A phenylalanine on one helix of the target, a death domain-containing protein from Geodia barretti, lay at the centre of the binding site, with charged side chains around it. A 69-residue minibinder met this surface with two of its helices. All the structures described here, and every gain, loss or tie, were computational estimates rather than measurements.

Target sequence: MFELWFTDESSVESSTAATSIPSASDAPLPAPPTPETKPLGIKDLFSVCSELVGVAHKWKKVGLALRLDPDLLDRIEAKKNDVEDNLSDTLKEWLKKSYDTESFGDPSWKLLVDAVAHRAGGKDRALAMEIAAKYDVPPPQ

Starting binder: SPEDNADSMYAFVQRNRRYLRANEGSEAAARRRRALRKIFRKIARYLLSEYADEPELGRRLRRSERLLQ

Structure prediction before any mutation:
């Protein structure tokens, strides 16, 4: 039986740590940044690869669901590397924004979750739900 | 930056190491460890190519890789 013991890492973010400061300042109350809107970049490449390693065989479907150019994915495939290499090349191109970010948004855990769950991305809804919970993003659509 | 990349690689290695130690002996954990080491080395080669004049990056990446052994 597969166990997901690492899924509870987010519980320490509860707001009980209120060293309350009287709010006499002019500063507006900032909205807390959400994990959904946190942009990912090349520094996050190992993290996103690590979360998807169990579905590395679906690397090309994931790349298509992330809106990467099919010709780019065909070039990755033509290198004849193994699926883990292809997954990392695919996610690297995604994090380098080799897709239409204006239409689909910057790389994020939310985009990754939705792509993993999507029919075109391999329809791995259970994995997508696990990632969504781990990174506090909305579950897949 | 090379520092941000090294920090992120280290942090995620530590997170995965916690899982791998908790599940030592599991075939699933052993497969995950092997896949993560392969991916780590590929990404490290890429980063070292991108930041060829940063010797501290190489030292930090080697240290992080050892945590996945």
């Amino acid at each position: 039986m597969f166990e997901l013991w690492f899924t509870d890492e987010s519980s320490v973010e509860s707001s009980t740590a209120a060293t309350s400061i009287p709010s006499a300042s002019d500063a507006p109350l900032p909205a807390p940044p959400t994990p959904e809107t946190k942009p990912l970049g090349i520094k996050d490449l190992f993290s996103v690869c690590s979360e998807l390693v169990g579905v590395a065989h679906k690397w090309k479907k994931v790349g298509l669901a992330l809106r990467l150019d099919p010709d780019l994915l065909d070039r990755i495939e033509a290198k004849k590397n193994d699926v883990e290499d292809n997954l990392s090349d695919t996610l690297k191109e995604w994090l380098k924004k080799s897709y239409d970010t204006e239409s689909f948004g910057d790389p994020s855990w939310k985009l990754l979750v939705d792509a993993v769950a999507h029919r075109a991305g391999g329809k791995d809804r259970a994995l997508a739900m696990e990632i969504a919970a781990k990174y506090d993003v909305p579950p897949p659509q | 930056s090379p520092e941000d990349n090294a920090d992120s690689m280290y942090a995620f290695v530590q997170r995965n190491r916690r899982y791998l130690r908790a599940n030592e002996g599991s075939e699933a954990a052993a497969r995950r460890r092997r896949a993560l080491r392969k991916i780590f080395r590929k990404i490290a080669r890429y980063l070292l190519s991108e930041y060829a004049d940063e010797p501290e990056l190489g030292r930090r990446l080697r240290r992080s890789e050892r945590l996945l052994q």

Each design was built on the current lead, the best binder up to that point, and compared with it. Substitutions and numbered positions always refer to the binder.

## Design 1: position 42

The first substitution was K to F at position 42, in helix 2. The lysine had rested against target D85 and S88 and formed a salt bridge with D89. As a result of the change, predicted affinity decreased, and the starting binder remained the lead. The variant could not be placed reliably, but an uncharged ring was probably a poor partner for two aspartates.

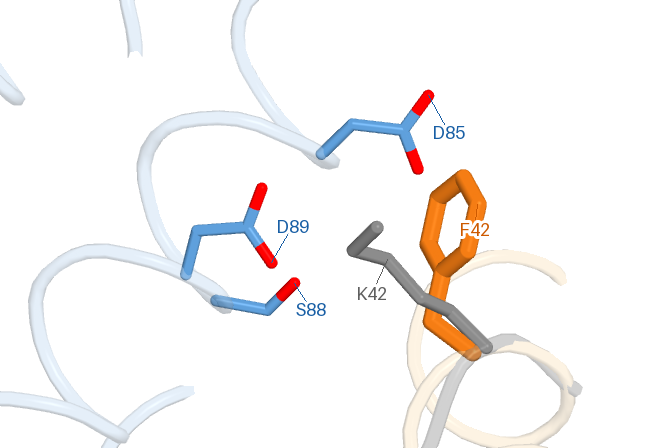
K to F at position 42, overlaid on the earlier pose, with the old side chain gray, the new one orange and target D85, S88 and D89 blue. Dashes in these pictures mark polar contacts in a single prediction; the text follows the consensus of the predictions, so the two can differ.

## Design 2: positions 8 and 32

This design combined S to R at position 8, in helix 1, with R to S at position 32, in helix 2. The old residues had hydrogen-bonded to the target backbone at K43 and S50, respectively. In this variant, modelled binding was strongly disfavoured, and both substitutions were dropped. No dependable arrangement emerged. Arginine may have crowded the first site, or serine may have been too short for the second.

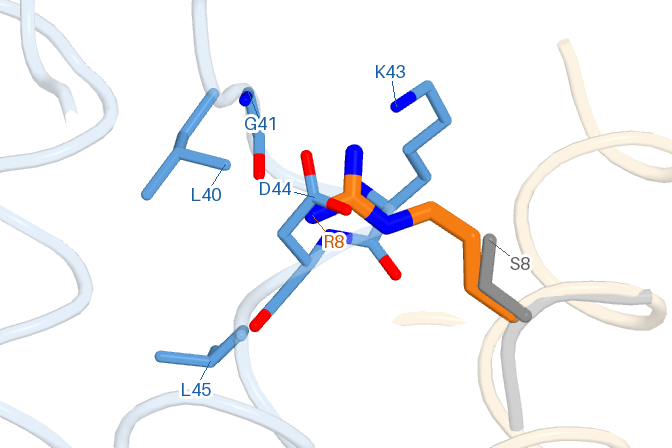
S to R at position 8, overlaid on the earlier pose near target K43, D44 and L45.

## Design 3: position 39

Next came I to E at position 39, where the helix 2 isoleucine had touched target F46, C49, V53 and E84. The predicted outcome was a large loss of affinity, so isoleucine stayed. The new geometry was uncertain, but glutamate would probably have buried a charge in a mostly nonpolar patch, beside another acid.

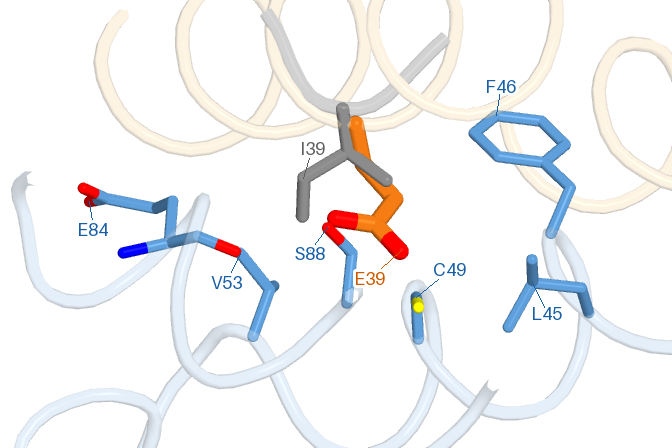
I to E at position 39, overlaid on the earlier pose among target F46, C49, V53 and E84.

## Design 4: position 42

K to R at position 42 replaced the lysine that lay against target D85 and S88 and paired with D89. Given this substitution, the design was expected to surpass the current lead in binding, and it took over. Arginine formed salt bridges with both target D85 and D89, while binder K38 gained contact with D85. The broad guanidinium group probably spanned the two carboxylates better than a single amine could.

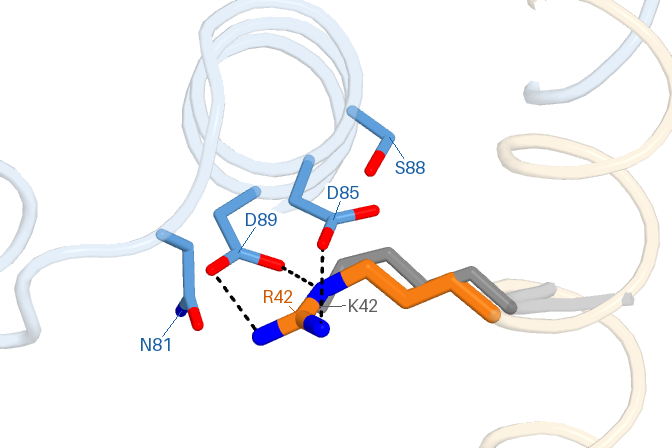
K to R at position 42, with target D85, S88 and D89.

## Design 5: position 42

R to M at position 42 exchanged the arginine bridging target D85 and D89 for a flexible, neutral chain. As a result, computed affinity fell sharply, and arginine was retained. No trustworthy pose was found. Methionine offered length without charge, suggesting that packing alone could not satisfy this acidic patch.

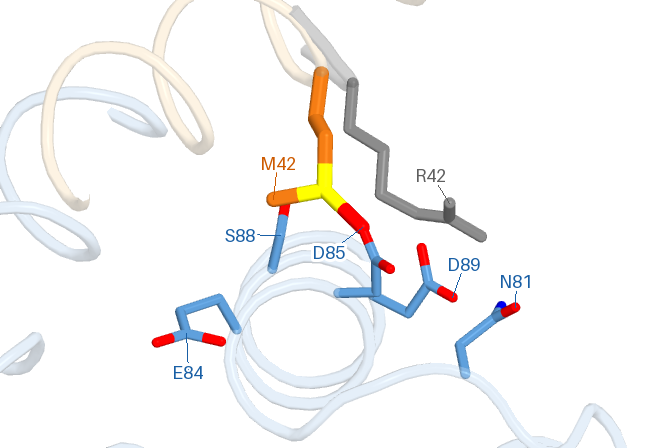
R to M at position 42, beside target D85, S88 and D89.

## Design 6: position 8

S to Y at position 8 replaced the serine hydrogen-bonded to the backbone of target K43. With tyrosine, the predicted interaction was heavily disfavoured, and serine stayed. The binder's placement was unresolved. Both residues carry a hydroxyl, but tyrosine holds it beyond a bulky ring, which probably could not fit so near the target backbone.

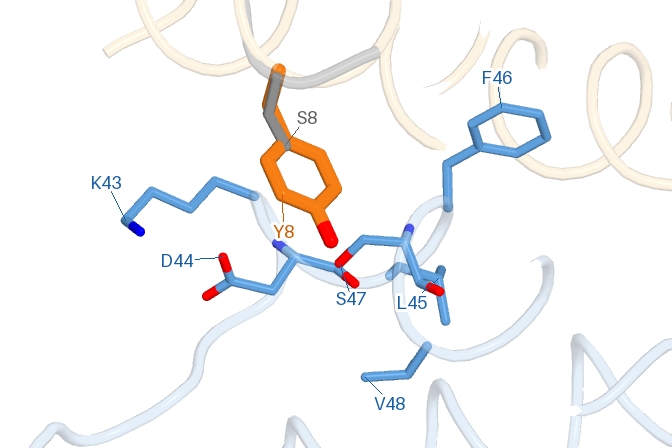
S to Y at position 8, overlaid on the earlier pose near target K43, D44 and S47.

## Design 7: position 42

R to Q at position 42 put an amide in place of the arginine paired with target D85 and D89. The prediction was a large loss of affinity, and the lead was unchanged. New contacts could not be assigned with confidence. Glutamine can donate hydrogen bonds but cannot form salt bridges, so, like phenylalanine and methionine, it pointed to a need for positive charge.

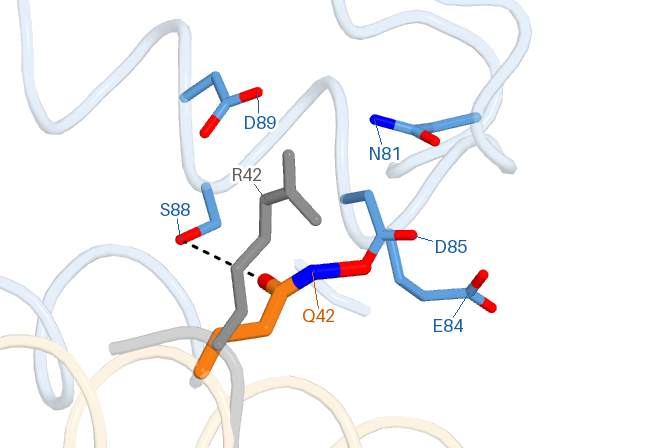
R to Q at position 42, facing target D85, S88 and D89.

## Design 8: positions 13 and 43

V to F at position 13, in helix 1, accompanied I to N at position 43, in helix 2. Both old residues had touched target F46, and the isoleucine also met L45. Given the pair, the design was expected to bind far less well than the current lead and was set aside. It had no well-defined pose. Crowding by phenylalanine or burial of the polar asparagine could each have been responsible.

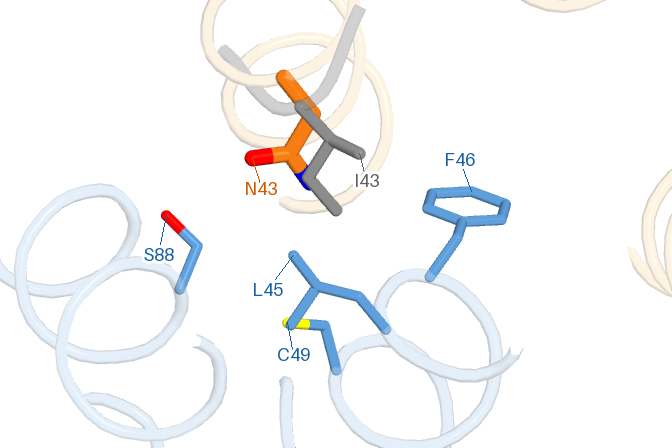
I to N at position 43, overlaid on the earlier pose beside target L45 and F46.

## Design 9: position 15

R to E at position 15 reversed a charge on helix 1. The arginine had hydrogen-bonded to target Y135 but sat near the positive K134. As a result of the reversal, predicted affinity increased greatly, and this design became the lead. Glutamate formed a salt bridge with target K134. Turning repulsion into attraction apparently outweighed both the lost hydrogen bond and the nearby negative charge of target E51.

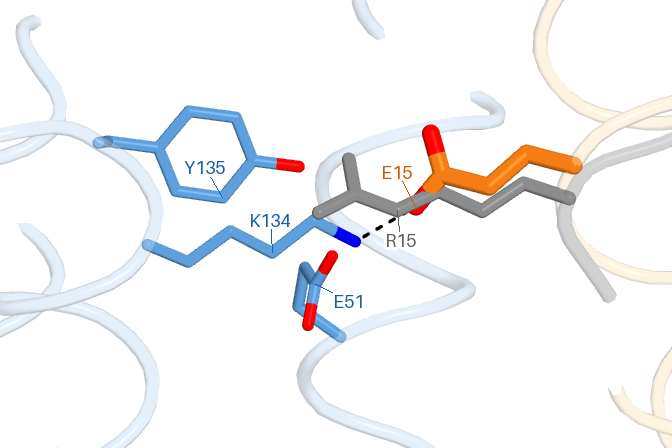
R to E at position 15, with target E51, K134 and Y135.

## Design 10: position 12

F to P at position 12 removed a helix 1 aromatic ring that had lain against target F46, S47 and Y135. In this variant, modelled binding was essentially unaffected, and the lead kept phenylalanine. Proline still touched target F46 and S47 but not Y135. Since proline also tends to strain helices, the tie suggested that the large ring contributed little overall.

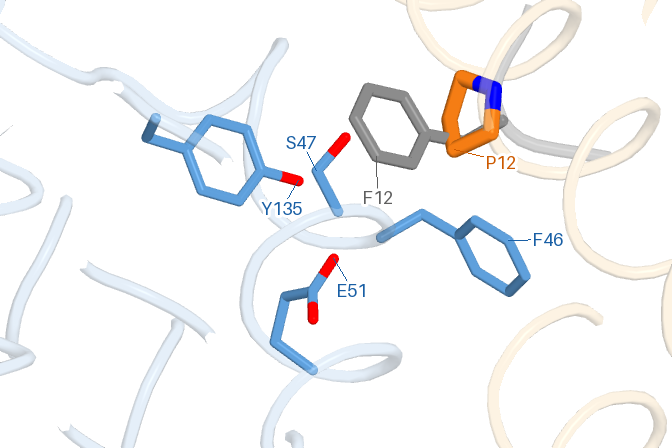
F to P at position 12, near target F46, S47 and Y135.

## Design 11: positions 36 and 43

L to I at position 36 was paired with I to F at position 43, both in helix 2. The leucine had contacted target F46 and S50, and the isoleucine L45 and F46. The computed outcome was a steep loss of affinity, and the pair was discarded. No reliable complex was obtained. Both substitutions preserved nonpolar character, so shape or size was the likelier problem.

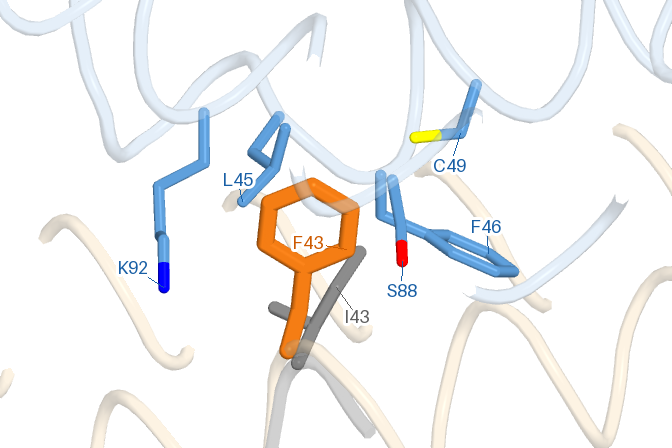
I to F at position 43, overlaid on the earlier pose among target L45, F46 and C49.

## Design 12: positions 12 and 36

This design joined F to T at position 12 with L to I at position 36. The phenylalanine had touched target F46, S47 and Y135, and the leucine F46 and S50. Given both changes, it was expected to bind better than the current lead, and both were carried forward.

Threonine touched only target F46, while isoleucine kept the leucine's contacts and reached target V53. Binder R32 gained a further hydrogen bond to target S50, although binder S8 lost some packing against K43. The helices may have settled more snugly, but neither substitution could be credited alone. The result also made phenylalanine at position 43 the likelier culprit in design 11.

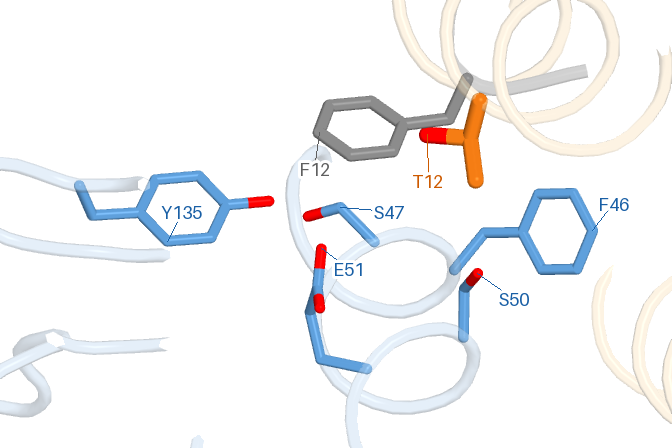
F to T at position 12, with target F46, S47, S50 and Y135.

## Design 13: positions 15 and 32

E to K at position 15 came with R to Y at position 32. The glutamate had paired with target K134, near E51, while the arginine had hydrogen-bonded to target S50 and touched V53. As a result of these substitutions, predicted affinity dropped steeply, and neither was kept.

The binder shifted, and its N5, S8 and T12 lost contacts, while its K38 reached target D85 and its L68 reached target F46. Lysine found no steady partner, whereas tyrosine retained the contact with target V53 and the bond to the S50 backbone. Renewed repulsion from target K134 plausibly displaced helix 1, though tyrosine may have contributed.

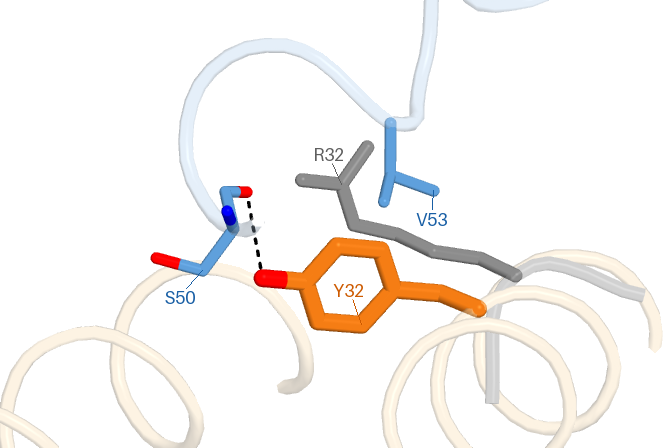
R to Y at position 32, beside target S50 and V53, with the old binder overlaid on the new pose.

## Design 14: position 64

S to I at position 64 altered a helix 3 residue with no consistent target contact. With this substitution, the computed interaction was about the same, and serine stayed. Isoleucine made no lasting contact either, probably because the position lay too far from the interface.

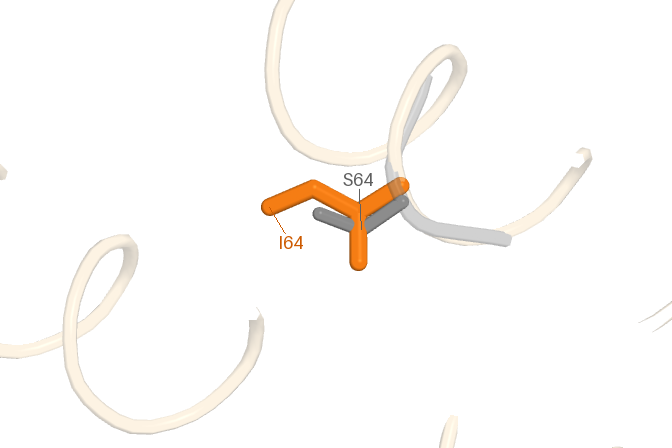
S to I at position 64, with the old binder overlaid on the new pose and no target residue near enough to draw.

## Design 15: positions 39 and 47

I to F at position 39 was combined with L to D at position 47, also in helix 2. The isoleucine had nestled against target F46, C49, V53 and E84, while the leucine only grazed target I42. The predicted result was a large loss of affinity, and the lead stood.

Phenylalanine kept the old contacts and added target L87 and S88, and aspartate formed a salt bridge with target K92. However, binder K38 lost packing against target D82, as did binder Y46 against target I42. The new contacts did not explain the decline; strain from the ring or a helix weakened by aspartate were possible causes.

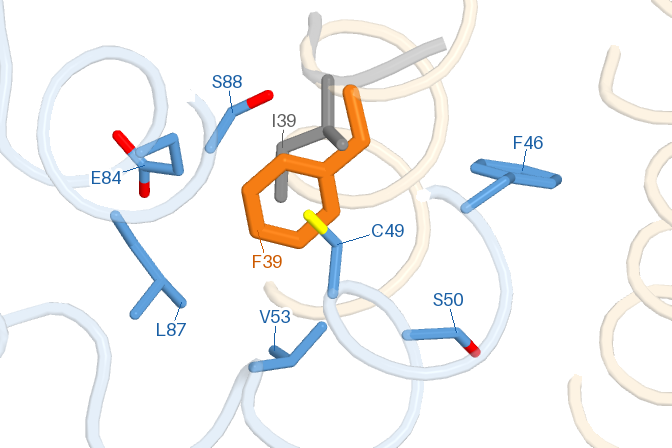
I to F at position 39, among target F46, C49, V53, E84, L87 and S88.

## Design 16: position 5

N to Y at position 5 replaced a helix 1 asparagine that leaned on target K43. Given this change, the design was expected to roughly equal the current lead in binding, so asparagine remained. Tyrosine touched target I42 as well as K43, but extra contact at this edge apparently mattered little.

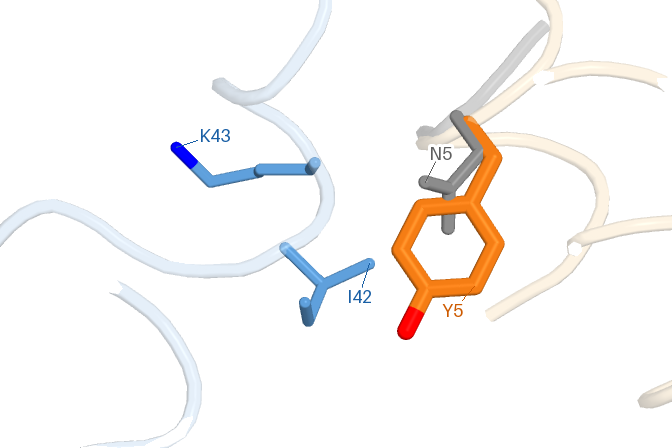
N to Y at position 5, with target I42 and K43.

## Design 17: positions 12 and 43

T to Y at position 12 accompanied I to V at position 43. The threonine had touched target F46, and the isoleucine L45 and F46. As a result of the pair, modelled affinity decreased, and neither was adopted.

Valine kept the same partners, while tyrosine spread across target F46, S47, S50 and E51 and hydrogen-bonded to E51. Binder N16 and R32, however, lost their hydrogen bonds to target S50. The ring may have disrupted those bonds, or the smaller valine may have packed more loosely.

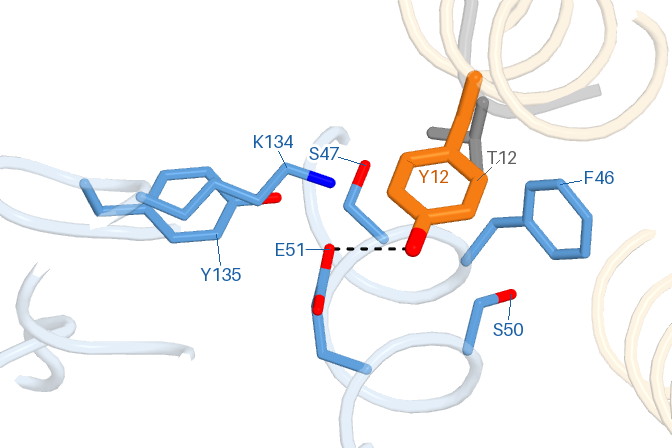
T to Y at position 12, against target F46, S47, S50 and E51.

## What the predictions favoured

Design 12 was the best overall, with predicted binding far better than that of the starting binder. It carried F to T at position 12, R to E at position 15, L to I at position 36 and K to R at position 42.

Final binder: SPEDNADSMYATVQENRRYLRANEGSEAAARRRRAIRKIFRRIARYLLSEYADEPELGRRLRRSERLLQ

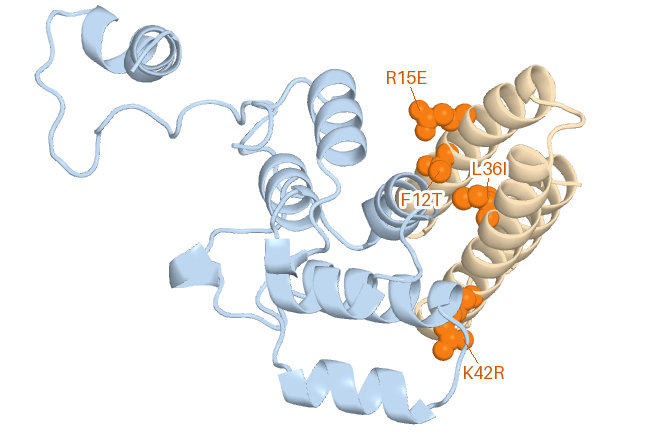
The whole final complex, with the target pale blue, the binder pale orange and the side chains that differ from the start as orange spheres.

The predictions favoured a closely fitted, mostly nonpolar cradle for target F46, built from binder M9, T12, V13, I36, I39, F40 and I43. Threonine at position 12 and isoleucine at position 36 were favoured as a pair. Every design that replaced isoleucine at position 39 or 43 fared worse, although only glutamate at position 39 was tested alone.

Around that core, the preferred charges complemented the target: arginine at position 42 for D85 and D89, and glutamate at position 15 for K134. Binder K38, never varied, paired with target D82 and E84. A small serine at position 8 bonded to the backbone of target K43, and binder N16 and R32 bonded to target S50.

The predictions argued against neutral residues at position 42, positive charge at position 15, bulk at position 8 and an acid within the core. Added aromatic rings brought no predicted gain in any design, even when they touched more of the target.